The target is an SMI1/KNR4 family protein from Chromobacteriaceae.

Target sequence: MTIKAFGQATPSQVLSLENAINAPLPADYKDFLLKTNGAELHNALINPENLNEEIALDVLFGFQSDENLDILFWLNEYKDEIPERSLLIGSDPGSNLILMIPHGEDQGLYYWDHTHFFSDSSEENGNTYYICDSFQSLLEVIS

Starting minibinder: MSEEVKNKVNKVQEQNSDLYSFLGISEEDVEKFRQELLEKYGDDEKLKFKDIRKDVMKFLAEQVGEEDLKGKLVKFKLN

The two are predicted to dock like this:
């Protein structure tokens, strides 16, 4: 697995994201944003639960001028379609997304097939697939 | 035709340029698809990037085949 960091975020940028989702970020993910501010990924593979497909991740979002890499852009674009107090942290090459629910009963990281690419995937039949419990676990899975 | 629609379509197509090339989709077919998107959405002020991204995935599946596309999306991110 190859990770190409985008740089460092500021505490003010991280605070703006916490304000935008109306929740604190988990410490491991906040540390990643501050130190790495998103990344381009290669050879980063996940196996979302019940999808029965291996997915290669493309990017982890950060605070970036390029909208396709910007965590606040993706949050704003999809805010009406994801749970309150959640966020989108990355994507695969087909623009499907990694959803983070940072707190609560459904806490975890999920693969969201919002393009309805996979045959049994729809908003009616379920299009969100569990990956792991935390951002740190995600980094361990893809490494 | 809305300038916002043009800008959104062009941004998504530019984002996917390397993927189209990797999949072997001709520049002629990519341009034809771009024109189809512009005709489909016209002046739709409610157009979001997600709508275009869904159309892109349909286009890719049509060009490559759904099963082959799954494997190629993974290969696109391998060394």
């Amino acid at each position: 697995m190859t990770i190409k960091a985008f740089g460092q975020a500021t505490p003010s940028q991280v605070l703006s994201l916490e304000n935008a989702i109306n929740a604190p970020l988990p410490a491991d993910y906040k540390d990643f944003l501050l130190k790495t501010n998103g990344a381009e990924l290669h050879n980063a593979l996940i196996n979302p639960e019940n999808l029965n497909e291996e997915i290669a991740l493309d990017v982890l979002f950060g605070f970036q001028s390029d909208e396709n890499l910007d965590i606040l852009f993706w949050l704003n674009e999809y805010k009406d379609e994801i749970p309150e107090r959640s966020l989108l942290i990355g994507s695969d090459p087909g623009s499907n997304l990694i959803l983070m629910i940072p707190h609560g009963e459904d806490q975890g990281l999920y693969y969201w097939d919002h393009t309805h690419f996979f045959s049994d995937s729809s908003e009616e039949n379920g299009n969100t697939y569990y990956i792991c419990d935390s951002f740190q676990s995600l980094l361990e899975v893809i490494s | 035709m809305s300038e916002e629609v043009k800008n959104k379509v062009n941004k998504v197509q530019e984002q996917n340029s390397d993927l189209y090339s990797f999949l072997g989709i001709s520049e002629e077919d990519v341009e034809k698809f771009r024109q189809e998107l512009l005709e489909k959405y016209g002046d739709d002020e409610k157009l979001k990037f997600k709508d275009i991204r869904k159309d892109v995935m349909k286009f890719l599946a049509e060009q490559v085949g759904e099963e082959d596309l799954k494997g190629k999306l993974v290969k696109f991110k391998l060394n």

Every structure and change in binding described here is predicted, not measured.

The K48V+F49K+E66F mutant is predicted to reduce affinity sharply. In the starting binder, our first reference, loop residue Lys48 grazes the target's Glu77, Phe49 in helix 3 rests against Phe73 and Glu77, and Glu66 in helix 4 meets Phe117. The mutant has no reliable placement on the target. Putting a charge where a ring was packed may be responsible, but the three swaps cannot be separated.

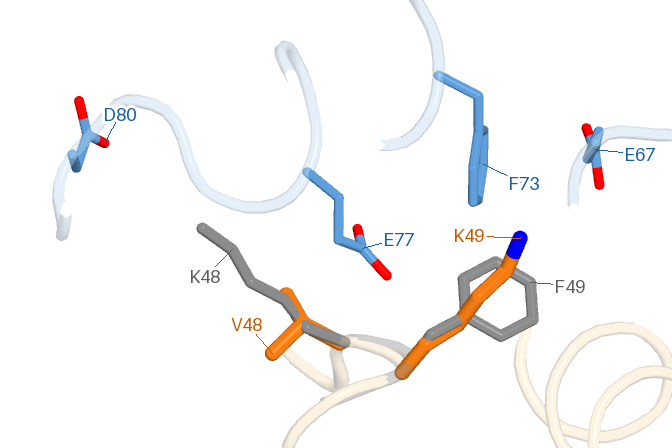
F49K and K48V overlaid on the reference's pose near target Phe73 and Glu77, with old side chains gray, new ones orange and target residues blue. Each close-up shows one of several predicted models, with close polar atoms joined by dashes; some don't hold up in repeat predictions, and the text doesn't count them.

Binding is modelled for F49L, which hurts it. Leucine keeps the packing against target Phe73 and Glu77 and the backbone hydrogen bond to Glu77. The partners are unchanged, so they do not explain the loss, though a smaller, branched side chain may cover them less well than a flat ring.

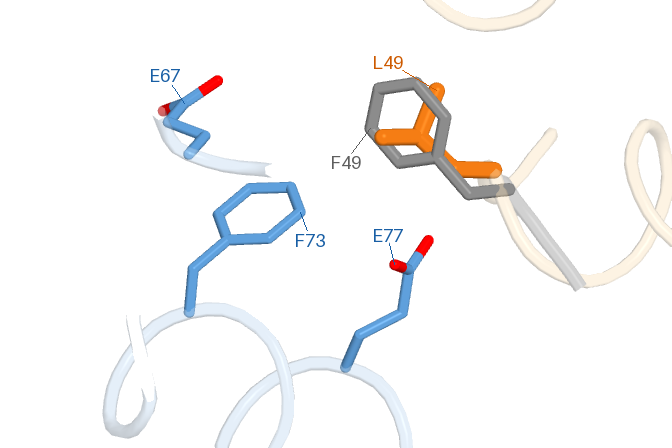
F49L beside target Glu67, Phe73 and Glu77.

Per the model, L78D probably leaves recognition of the target intact. Leu78, in the binder's tail, leans on target Asn43, while aspartate only brushes it. That packing seems to contribute little, and with nothing gained the reference stays.

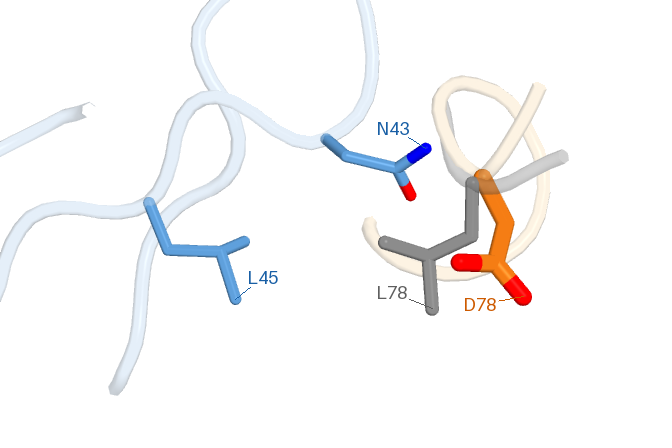
L78D near target Asn43 and Leu45.

The M57D mutant is expected to bind far more weakly than the reference. Met57 in helix 3 lies across target Gly94, Thr115 and Phe117, and with aspartate no convincing complex forms. A short, charged side chain would likely pay to shed its water here without finding an opposite charge.

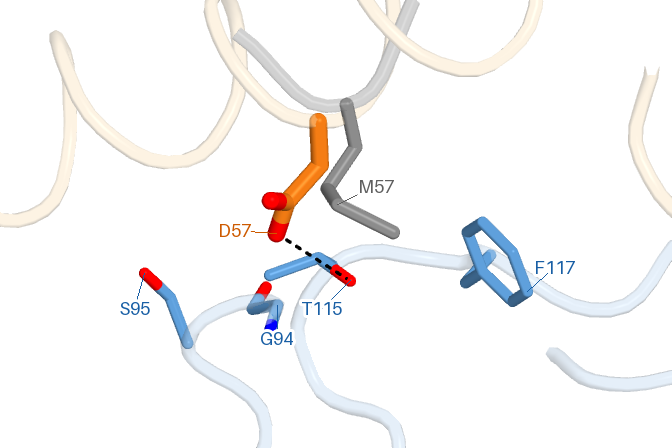
M57D facing target Gly94, Thr115 and Phe117.

Put simply, L69Q is predicted to make this binder stick much less tightly. Leu69 in helix 4 presses on target Phe117, and the glutamine mutant cannot be placed with confidence. Glutamine is similar in size but polar, which suggests that the ring needs a hydrophobic partner here.

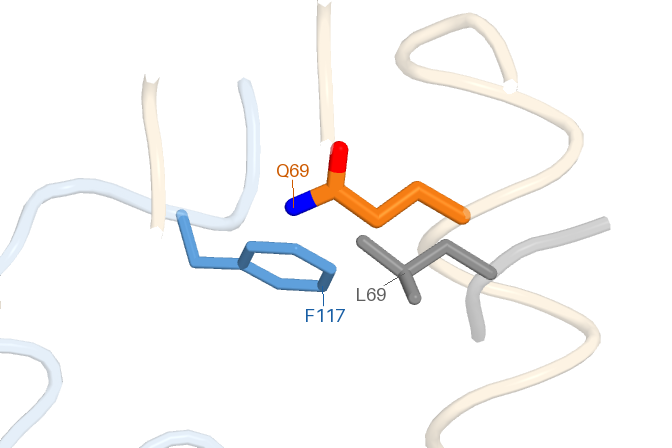
L69Q next to target Phe117.

The R53H+M57I+L78Q combination is about neutral for predicted affinity and is not kept. In helix 3, His53 preserves arginine's packing on target Trp74 and Ser95 and its hydrogen bond to Tyr78, but loses the salt bridge to Glu77. Ile57 covers the same residues as methionine, and Gln78 hardly reaches target Asn43. The binder's Leu73 also picks up target Phe117, so gains and losses may be cancelling.

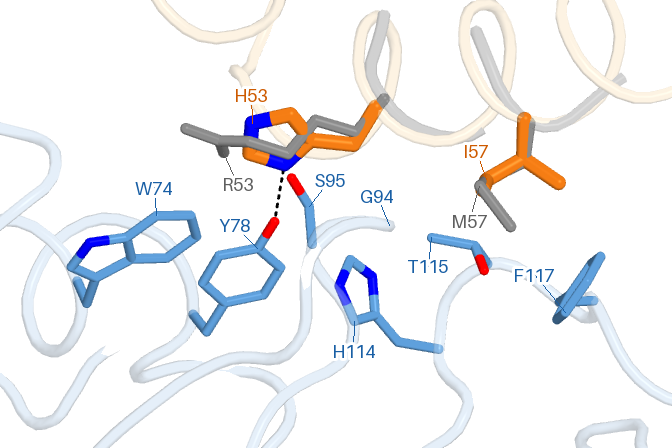
R53H and M57I among target Trp74, Tyr78, Ser95 and Phe117.

When binding is computed for L73E+V74R+F76I, it suffers badly. All three sit in helix 4, where Val74 touches target Ala56, Phe76 touches Pro93, and Leu73 skims both. The mutant finds no clear binding position. Two new charges facing a nonpolar patch are a plausible cause, though no swap is tested alone.

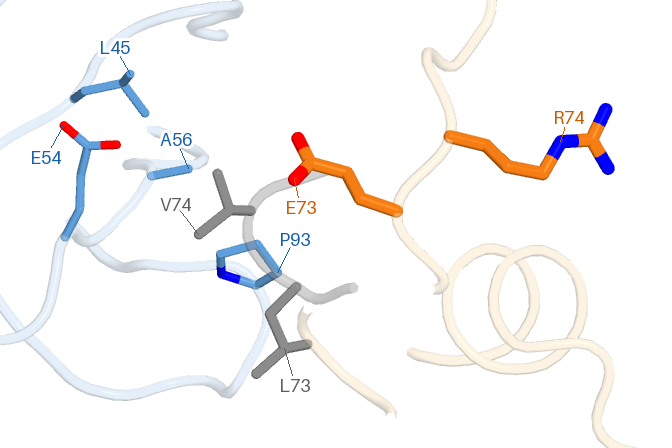
L73E and V74R overlaid on the reference's pose near target Ala56 and Pro93.

According to the model, K54N+M57N+K77Y probably impairs recognition severely, leaving no dependable complex. In the reference, Lys54 joins Met57 against target Thr115. Lys77 in helix 4 forms a salt bridge with target Asp58, hydrogen bonds to the backbone at Leu41 and Asn43, and lies along Ala56 and Pro93. Tyrosine cannot replace that charge, and a polar residue at 57 echoes M57D, so either could be costly.

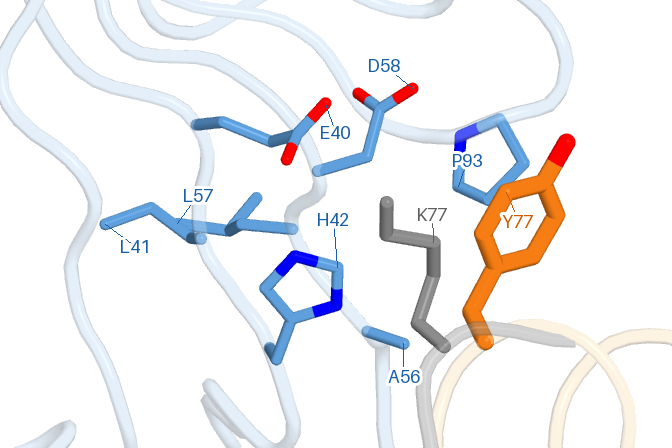
K77Y surrounded by target Leu41, Ala56, Asp58 and Pro93.

The R53M mutant is predicted to show much weaker binding than the reference, and its position on the target is uncertain. Methionine could offer packing to target Trp74, but neither arginine's salt bridge to Glu77 nor its hydrogen bond to Tyr78. Since histidine is tolerated alongside other swaps, hydrogen bonding may matter more here than charge.

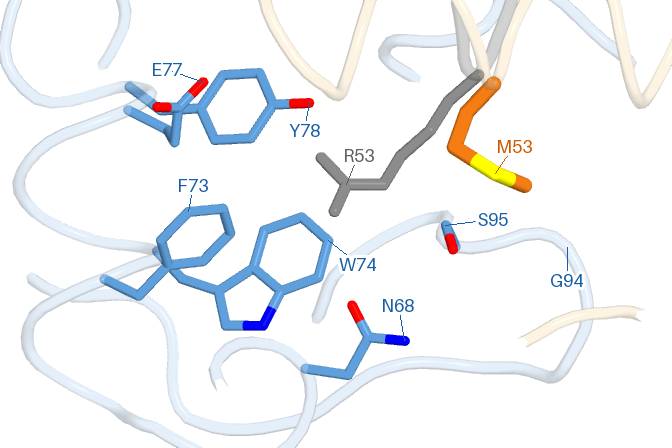
R53M near target Trp74, Glu77, Tyr78 and Ser95.

In short, K70L is expected to loosen the binder's grip greatly. Lys70 in helix 4 runs along target Phe117 and Phe118 and pairs its charge with Glu53. With leucine, no trustworthy arrangement emerges. Lysine apparently suits this spot by offering both a hydrocarbon stem for the rings and a positive tip for the acid.

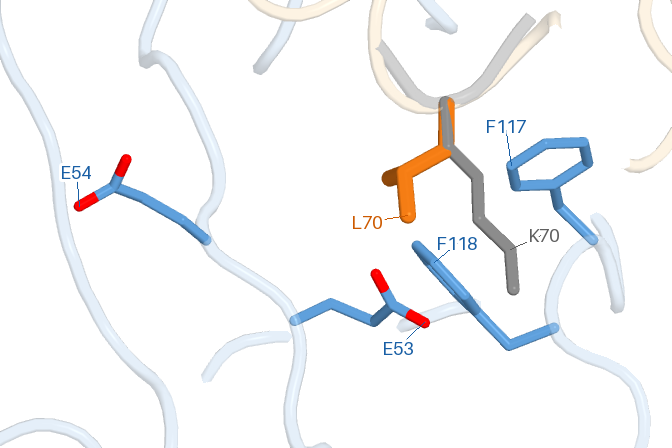
K70L overlaid on the reference's pose beside target Glu53, Phe117 and Phe118.

The N16H+E66K+D68K combination enhances predicted affinity and becomes the reference. In helix 1, Asn16 only grazes target Pro93, whereas His16 hydrogen bonds to Ser95, as the binder's Gln15 now does too. Lys66 keeps glutamate's packing on target Phe117 and adds a hydrogen bond to its backbone. Position 68 has no lasting contact before or after. The new bonds may explain the gain, but no single swap can claim it.

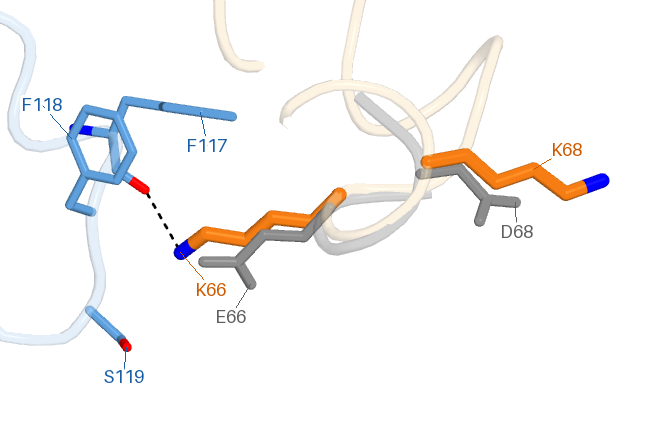
E66K and D68K with target Phe117, Phe118 and Ser119.

Binding is modelled for K66L, which weakens it. Leucine still meets target Phe117 but gives up the hydrogen bond to its backbone, and a new contact between binder Lys77 and target Leu57 does not compensate. This suggests that the charged tip of Lys66 contributes beyond packing.

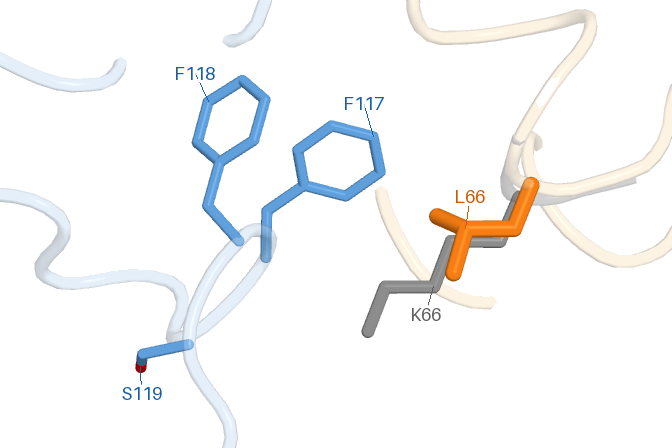
K66L beside target Phe117, Phe118 and Ser119.

Per the model, K11Q+F49E+L73E probably damages recognition heavily, and no credible complex results. The swaps remove the helix 1 salt bridge from Lys11 to target Glu67, the ring against target Phe73 and Glu77, and the leucine on target Pro93. Glu49 could also be repelled by the target's nearby acids, though each swap's share is unknown.

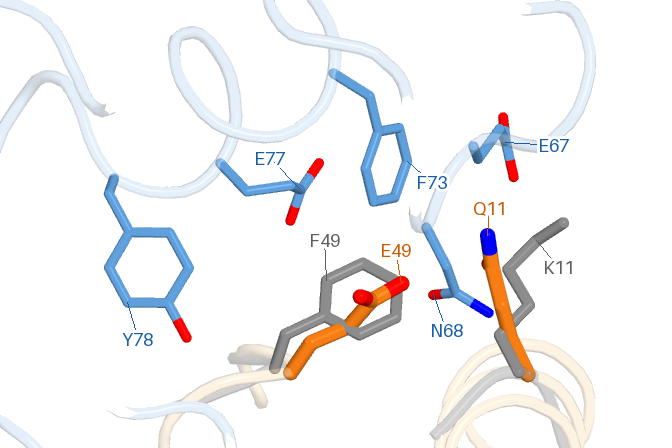
F49E and K11Q overlaid on the reference's pose near target Glu67, Phe73 and Glu77.

Made on the current reference, the K70L mutant is again expected to bind far more weakly. This time the complex can be inspected: leucine still touches target Glu53 and Phe118, but the salt bridge and the Phe117 contact are gone. That supports a double role for lysine.

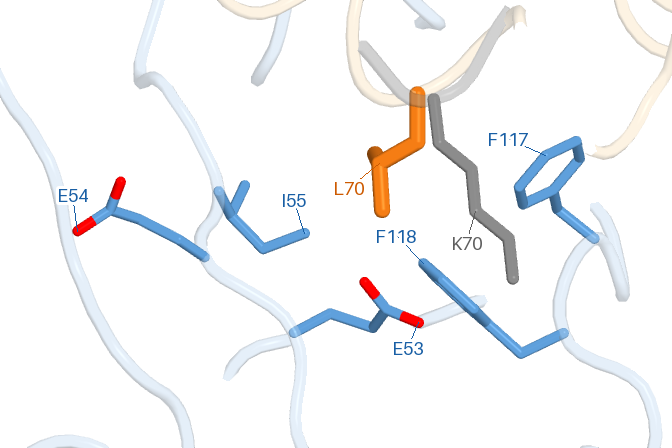
K70L against target Glu53, Phe117 and Phe118.

Put simply, Q15Y is predicted to make the binder stick more tightly, and it joins the reference. In helix 1, tyrosine keeps glutamine's contact with target Asn68 and trades the Ser95 hydrogen bond for packing on Leu69. The binder's Phe49 shifts its packing from Glu77 to Glu67 and Asn68, its Lys50 gains a backbone hydrogen bond to Glu77 but stops packing on Glu81, and its His16 lets go of Ser95. Broader coverage of this target loop seems to outweigh the lost contacts.

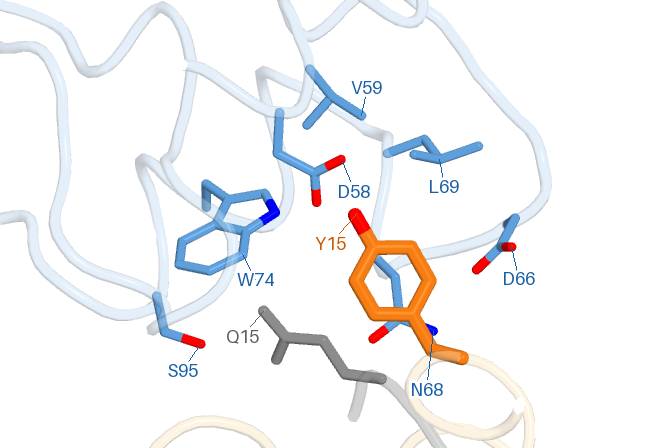
Q15Y near target Asn68, Leu69 and Ser95.

The F49L swap reduces predicted affinity in this setting too, and is dropped. Leucine holds on to target Phe73 and the backbone hydrogen bond to Glu77, but no longer reaches Glu67 or Asn68. Binder Lys11 also loses a backbone hydrogen bond to Asn68, and binder Leu73 loses Phe117. The larger ring probably helps seat the whole interface.

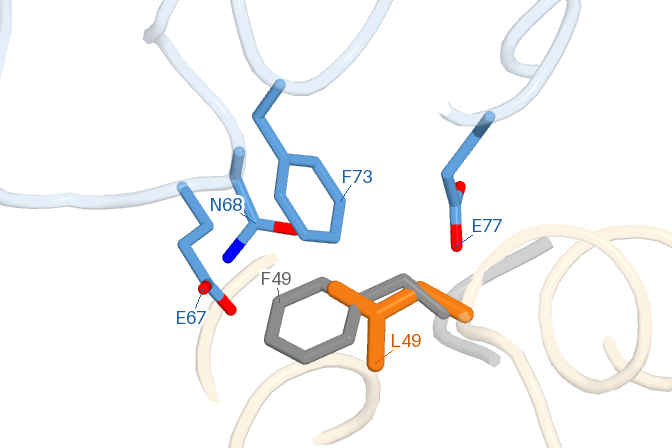
F49L with target Glu67, Asn68, Phe73 and Glu77.

The best design carries Q15Y+N16H+E66K+D68K. It is predicted to bind far better than the start, with a confidently modelled interface.

Final sequence: MSEEVKNKVNKVQEYHSDLYSFLGISEEDVEKFRQELLEKYGDDEKLKFKDIRKDVMKFLAEQVGKEKLKGKLVKFKLN

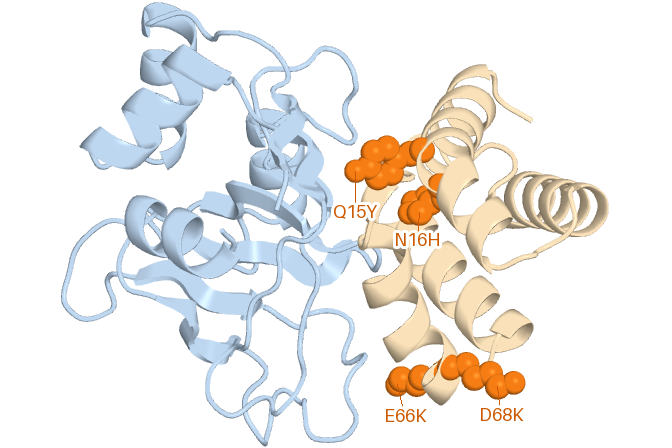
The final complex, with the target pale blue, the binder pale orange and side chains that differ from the start as orange spheres.

For this target, the predictions favor hydrophobic packing supported by long, positive side chains. On the binder, they prefer aromatic rings at 15 and 49, facing the target's stretch from Glu67 to Phe73. They favor nonpolar residues around target Phe117: leucine at 69, and methionine or possibly isoleucine at 57. Lysine suits 66, where it reaches the Phe117 backbone, and 70, where it pairs with target Glu53. Position 53 appears to need both packing and hydrogen bonding, from arginine or perhaps histidine.

Evidence from combined swaps is less certain, but argues for keeping the binder's Lys11 and Lys77 opposite target Glu67 and Asp58, and for leaving 73, 74 and 76 hydrophobic. Position 78 looks forgiving. The predictions discourage putting polar or charged groups into the nonpolar contacts, shrinking the ring at 49, and replacing the polar tips at 53, 66 or 70 with purely hydrophobic side chains.